# Designing a minibinder against a Nudix hydrolase domain-containing protein

Our target is a Nudix hydrolase domain-containing protein from Candidatus Saccharibacteria.

Target sequence: MNVSLESVAKTLLINEKNEVLVLTIGEYKAHPEKSFTPDLPGGRVDPGETSLVAARREMNEEAGIELAEGQFTLAYTKTEFYPKEHKSVSKFLYIARIDTTPEVTVSWEHASYEWMPVENLKSLQLRSFYREAVDYCFETGLV

Starting binder: HRVTVSDFARAVRRFKETFLELLRRSGASSASGLSAEDWAELRRAYDEAAAAHKQLKQQGETSGAEFEAARDAFWEVHDRIGM

Backbone model:
Amino acid sequence: MNVSLESVAKTLLINEKNEVLVLTIGEYKAHPEKSFTPDLPGGRVDPGETSLVAARREMNEEAGIELAEGQFTLAYTKTEFYPKEHKSVSKFLYIARIDTTPEVTVSWEHASYEWMPVENLKSLQLRSFYREAVDYCFETGLV
Amino acid sequence: HRVTVSDFARAVRRFKETFLELLRRSGASSASGLSAEDWAELRRAYDEAAAAHKQLKQQGETSGAEFEAARDAFWEVHDRIGM
């Protein structure tokens, strides 16, 4: 069995009001359970990129926000094995803090966005890794 | 410039065709087997489809059967690649 290694990077972008950018996945008929559910800016690390470079690139692509690499801090990471897909995936959650609330332009994947108080992440329906990562951030005072 | 739903659908088909051709040329069975150079080519095709969608959204032209089929196809390829 060939097992591939892949990485995914997503970011909690937190503005001057202590609000986090949350995206809403658009209509995805093949997977209706994902449609109109919350998401964070981010995605797959391309070959030849670091996870930090990918986090920055995805922020621009998915939210239209340009940040410097120095604005990102790695908060949580975990590697998960997906036997059906023959993959081990290393997942990274970054935090980026900004002193403004910039305009957001969502990409084709997302229907909308909101700036949500960081405390609301405690009850947000997130996929398991991001639930775990956000809980870690609260437990350790990173947020 | 104005973009049509047909332009978006064509860009999505080109993205899918690019992925499949790169797999054939490389002998890879999945996106994980593609080189960084092949990924750059794939990224460019993705960007063209994403830009076409963005333009349709700005034009208020994101409805109808052809659009929905193209968007569904875009999701399918994107999901298969893991972008």

Every structure and every change in binding described here is a computational prediction, unconfirmed by measurement.

## Trial 1: Phe74Tyr, Asp79Glu and Gly82Arg

We begin on the binder's third helix, where Phe74 rests against target Trp108 and Asp79 hydrogen-bonds to target Tyr28. Gly82, in the loop beyond, grazes target Arg44.

In silico, these substitutions should sharply lower affinity, so the starting design remains our reference, the best design so far. The binder can no longer be placed reliably on the target, leaving no contacts to explain the loss.

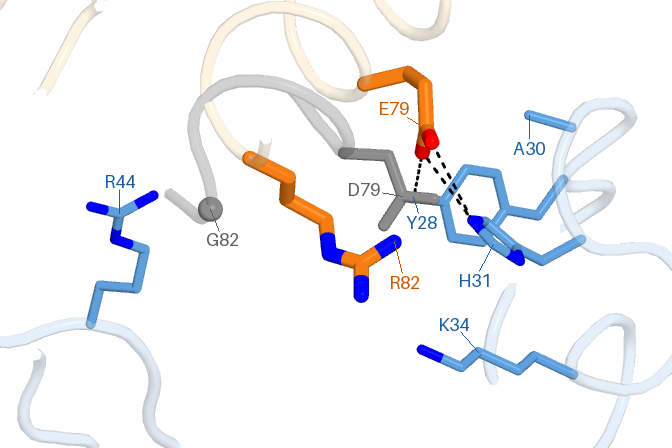
Asp79Glu and Gly82Arg near target Tyr28 and Arg44, with old side chains gray, new ones orange and target residues blue. Here and below, any dashes link polar atoms that lie close in one sampled model; the text follows the consensus of the predictions, so the two can differ.

## Trial 2: Lys57Arg

Binder Lys57, on helix 2, only brushes target Val106, Ser107 and His110.

The binder bearing Lys57Arg is predicted to engage the target more tightly, and it becomes the reference. The arginine hydrogen-bonds to the backbone of those same residues. Its broad guanidinium group probably spans this loop as lysine's single amine cannot.

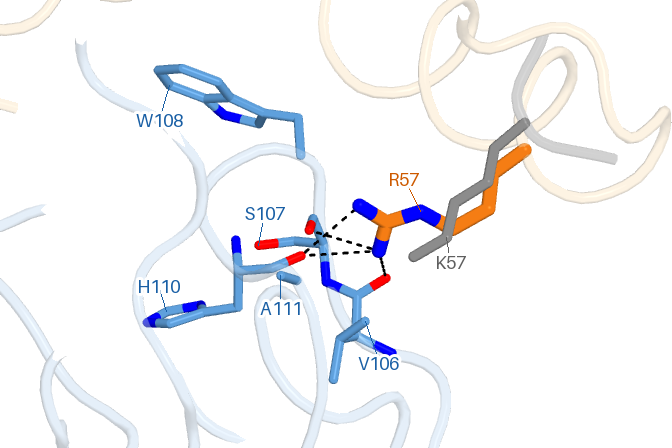
Lys57Arg beside target Val106, Ser107 and His110.

## Trial 3: Asp72Ser and Phe74Val

On binder helix 3, Asp72 scarcely reaches target Lys29, while Phe74 leans on target Trp108.

When we model this pair, the complex is destabilized, and we keep the reference. Val74 still meets Trp108, and binder His53 gains contacts nearby, but binder Arg57 loses its bond to target Ser107, and salt bridges to target Glu27 and Lys29 disappear. The short valine may let the interface settle differently.

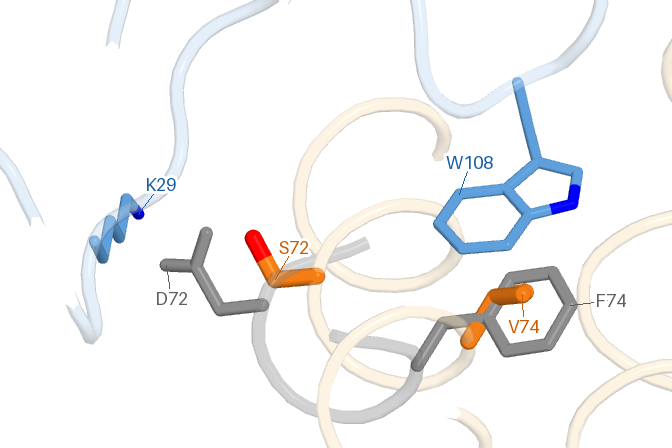
Phe74Val and Asp72Ser with target Trp108 and Lys29.

## Trial 4: Arg43Lys and Ala50Leu

Now consider helix 2. Binder Arg43 forms salt bridges with target Asp46 and Glu61, close to the target's own Arg57, and binder Ala50 grazes target Trp108.

In silico, the pair should lower affinity greatly, so neither stays. Lys43 holds Glu61 but loses Asp46, while Leu50 presses against Trp108. Lysine may be unable to span both acids, or leucine may crowd the tryptophan.

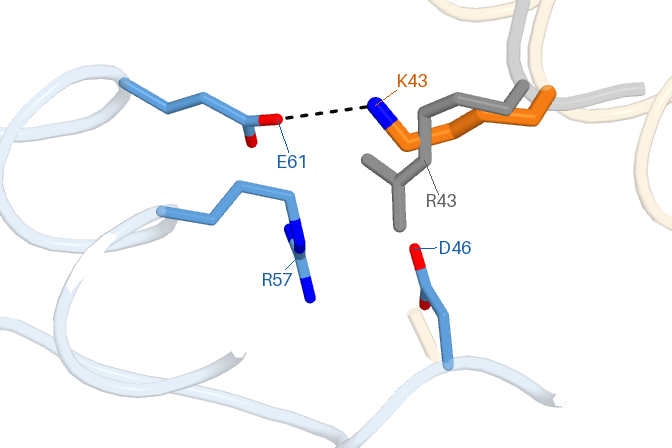
Arg43Lys among target Asp46, Arg57 and Glu61.

## Trial 5: Lys54Trp, Glu68His and Phe74Glu

Binder Lys54, on helix 2, brushes target Thr105. On helix 3, Glu68 pairs with target Lys29 and Phe74 lies against target Trp108.

This binder is predicted to engage far less tightly than the reference, and we set it aside. Trp54 settles on Thr105, but the Lys29 bridge goes, and binder Arg57 trades its bond to target Val106 for one to Trp108. Glu74 puts a charge against the tryptophan ring, plausibly at a high cost in lost hydration.

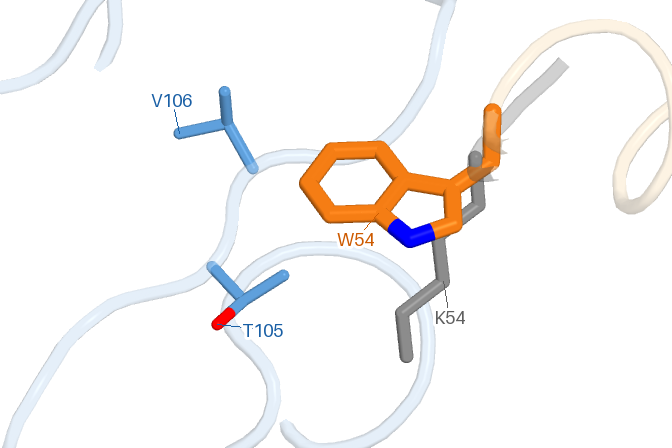
Lys54Trp near target Thr105 and Val106.

## Trial 6: Lys54Glu and Arg57Gln

On binder helix 2, Lys54 lightly touches target Thr105, and Arg57 bonds to the backbone of target Val106, Ser107 and His110.

With these substitutions, the modeled complex is strongly destabilized, and the reference stands. Glu54 finds no lasting partner, and Gln57 keeps only the Val106 bond. That fits the idea that arginine's reach along the backbone matters, though Glu54 may share the blame.

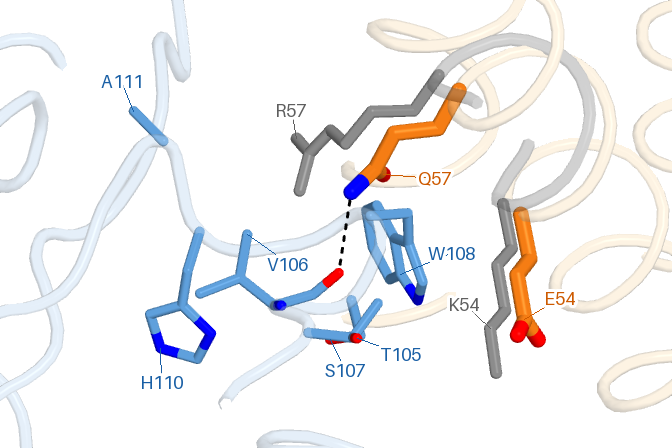
Arg57Gln and Lys54Glu by target Thr105, Val106, Ser107 and His110.

## Trial 7: Ala50Glu and His53Trp

Both binder positions face target Trp108 from helix 2, Ala50 at the edge of contact and His53 directly against it.

In silico, the substitutions should cut affinity sharply, and we drop them. No trustworthy arrangement of the complex emerges, so we can only guess that this spot has trouble accommodating the added charge or bulk.

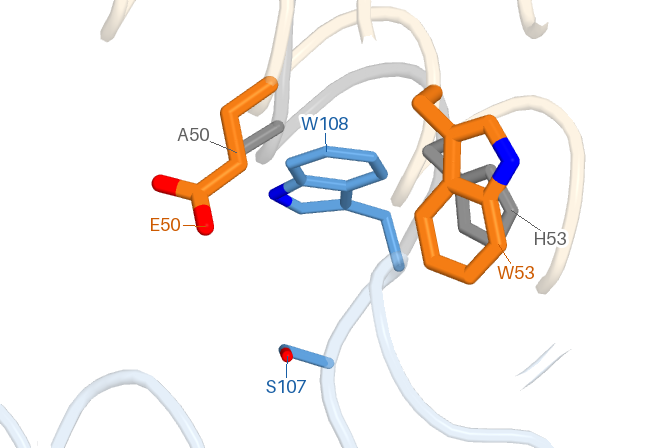
Ala50Glu and His53Trp with target Ser107 and Trp108.

## Trial 8: Arg71Tyr and Phe74Leu

On helix 3, binder Arg71 forms a salt bridge with target Glu27 but also sits near the positive target Lys29. Binder Phe74 contacts target Trp108.

The binder bearing both substitutions is expected to engage more tightly, and it becomes the reference. Tyr71 lies against Trp108 and hydrogen-bonds to its backbone, while Leu74 preserves the nonpolar contact. Enclosing the tryptophan and relieving repulsion probably outweigh the lost bridge, although we cannot divide the credit.

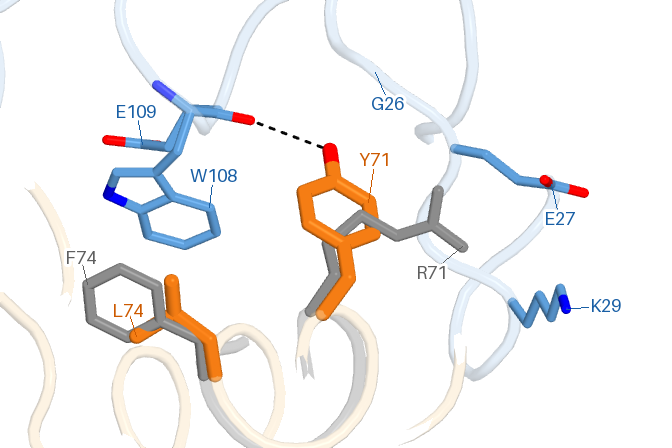
Arg71Tyr and Phe74Leu near target Glu27, Lys29 and Trp108.

## Trial 9: His78Arg

Further along helix 3, binder His78 also rests on target Trp108.

When we model His78Arg, the complex is essentially unaffected, so histidine stays. Arginine keeps the tryptophan contact and adds a salt bridge to target Glu109. That bridge may simply repay the cost of taking water away from the charges.

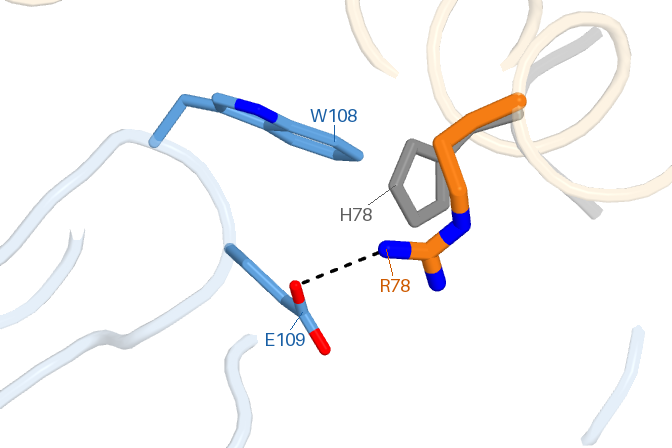
His78Arg beside target Trp108 and Glu109.

## Trial 10: Arg43Pro, Glu68Arg and Met83Leu

Binder Arg43 bridges target Asp46 and Glu61, and binder Glu68 pairs with target Lys29. Met83, at the binder's tail, skims target Arg44 and Glu58.

In silico, this set should lower affinity greatly, and we discard it. Arg68 finds target Glu27 and Leu83 stays peripheral, but Pro43 has no stable contact. Proline is the likeliest culprit, since it removes the bridges and tends to disrupt a helix.

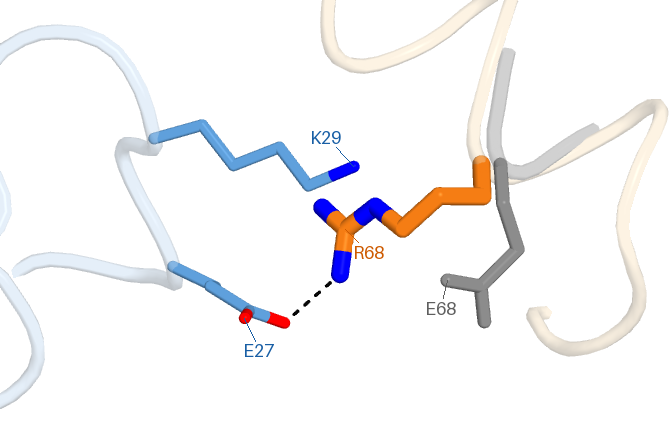
Glu68Arg with target Glu27 and Lys29.

## Trial 11: Arg43Glu, Asp79Gly and Met83Tyr

Here we reverse the charge of binder Arg43, the partner of target Asp46 and Glu61. Binder Asp79 bonds to target Tyr28, and Met83 grazes target Arg44 and Glu58.

This binder is predicted to engage less tightly than the reference, which we retain. Glu43 faces acids of its own charge, Gly79 hardly reaches Tyr28, and Tyr83 makes only glancing contact. Both the repulsion and the lost hydrogen bond could contribute.

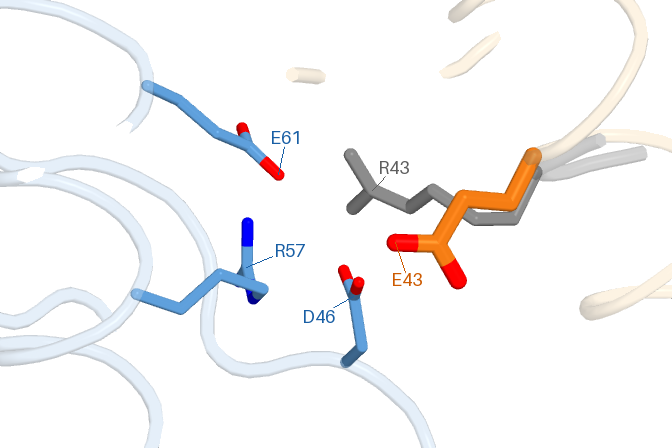
Arg43Glu among target Asp46, Arg57 and Glu61.

## Trial 12: Glu68Phe and Ile81Gln

On helix 3, binder Glu68 pairs with target Lys29, and the backbone of binder Ile81 hydrogen-bonds to target Arg44.

Modeling both substitutions destabilizes the complex, so we carry neither forward. Phe68 has no steady partner, while Gln81 keeps the backbone bond. The lost bridge is the visible change, but the contacts may not explain this result, since either substitution could affect the binder's own fold.

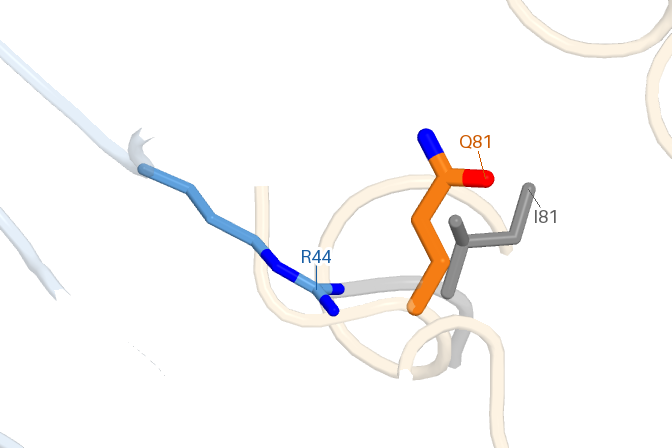
Ile81Gln next to target Arg44.

## Trial 13: Ser32Asn, Tyr46Lys and Asp47Arg

Binder Ser32, in a loop, just reaches target Ser4. On helix 2, Tyr46 lies against target Trp108 and hydrogen-bonds to it, and Asp47 sits near the similarly negative target Glu61.

In silico, these substitutions should raise affinity, and all three enter the reference. Asn32 hydrogen-bonds to target Ser4, Glu6 and Arg44. Lys46 still lies along Trp108, Arg47 only brushes Glu61, and binder Arg43 gains a bridge to target Glu58. The new polar contacts and the removal of a repulsion probably work together.

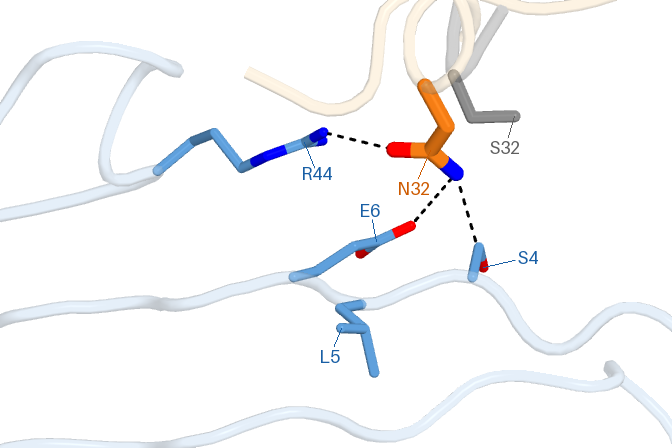
Ser32Asn near target Ser4, Glu6 and Arg44.

## Trial 14: Glu68Gly

Now binder Glu68, the helix 3 partner of target Lys29, changes alone.

The binder bearing Glu68Gly is predicted to engage about as tightly as the reference, which stays as it is. Glycine makes no lasting contact, so the salt bridge appears to contribute little. Its loss is therefore a weak explanation for the earlier setbacks.

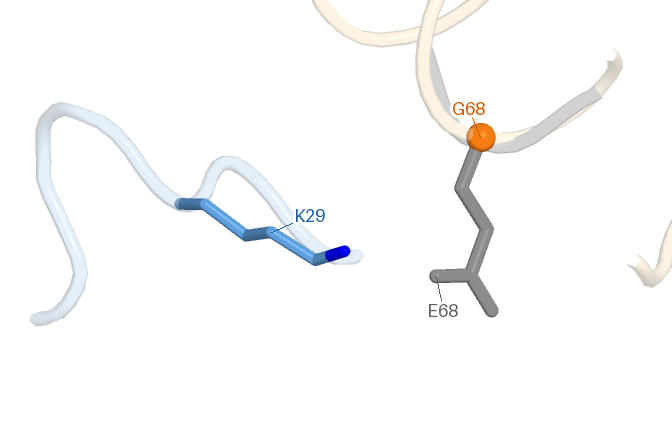
Glu68Gly beside target Lys29.

## Trial 15: Ala36Phe, Lys46Gln and Ala50Val

Along binder helix 2, Ala36 sits on target Pro47, Lys46 lies against target Trp108, and Ala50 grazes target Ser107 and Trp108.

When we model this set, the complex is destabilized, and the reference holds. Phe36 extends to target Gly48 and Val50 meets Trp108, but Gln46 largely leaves the tryptophan and binder Arg43 loses target Glu58. Added bulk may nudge the helix away from better contacts.

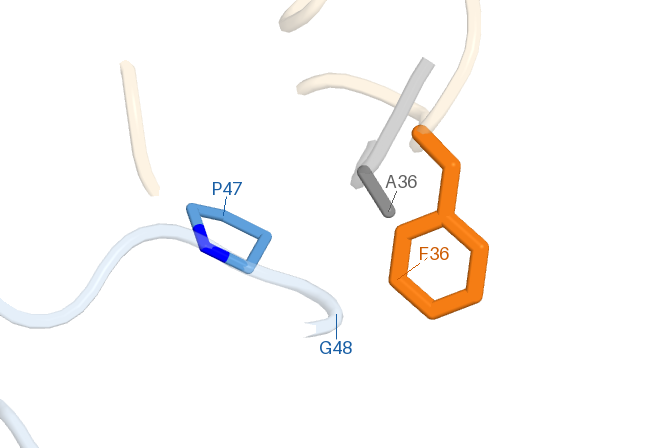
Ala36Phe with target Pro47 and Gly48.

## Trial 16: Glu68Lys

This substitution reverses the charge of binder Glu68, which forms a salt bridge with target Lys29.

In silico, it should not appreciably alter affinity, and we keep glutamate. Lys68 has no consistent target contact and can presumably turn toward water, again suggesting that the bridge is dispensable.

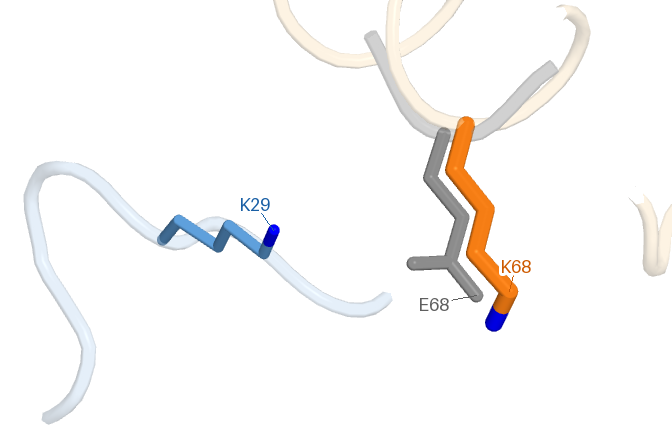
Glu68Lys beside target Lys29.

## Trial 17: Asn32Ser, Tyr71Asn and Asp79Tyr

Each of these binder residues makes hydrogen bonds: Asn32 to target Ser4, Glu6 and Arg44, Tyr71 to the backbone of target Trp108, and Asp79 to target Tyr28.

The resulting binder is predicted to engage less tightly, so the reference is unchanged. Ser32 and Asn71 make only faint contact, and Tyr79 touches Tyr28 without a hydrogen bond. Any of these losses could account for the decline.

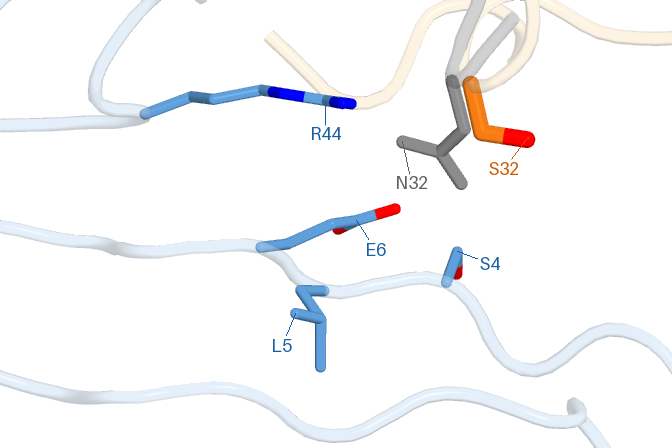
Asn32Ser near target Ser4, Glu6 and Arg44.

## Ser32Asn, Tyr46Lys, Asp47Arg, Lys57Arg, Arg71Tyr and Phe74Leu together

Our best design comes from trial 13 and inherits the substitutions of trials 2 and 8. It is predicted to bind far better than the start, with a confidently modeled interface.

Final binder: HRVTVSDFARAVRRFKETFLELLRRSGASSANGLSAEDWAELRRAKREAAAAHKQLRQQGETSGAEFEAAYDALWEVHDRIGM

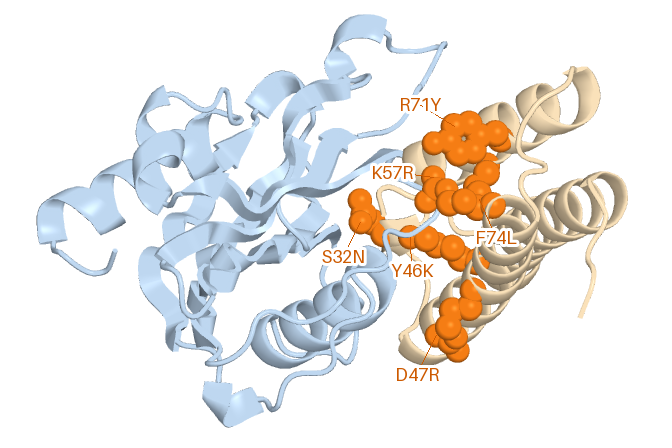
The whole final complex, with the target pale blue, the binder pale orange and side chains that differ from the start as orange spheres.

So what does this target want? The predictions favor a binder that surrounds target Trp108 with rings and nonpolar chains, here Lys46, His53, Tyr71, Leu74, Trp75 and His78. They also favor hydrogen bonds to the backbone of that target loop, from binder Tyr71 and Arg57. That arginine is the only gain we can assign to a single substitution.

Elsewhere on the binder, they favor arginine at 43 facing the target's acids, no negative charge at 47, asparagine at 32, and aspartate at 79 for target Tyr28, although all this evidence comes from combined substitutions. Binder Trp39, against target Arg44, Asp46 and Pro47, and binder Trp75, against target Ile25, Tyr28, Trp108 and Glu109, look like anchors but were never varied.

The predictions argue against replacing binder Arg43, shortening binder Arg57, enlarging Ala50 or putting an acid at 74, each of which appears only in designs that fare worse. And they give little reward for salt bridges from binder positions 68 and 78, so a contact we can see is not necessarily one that improves predicted binding.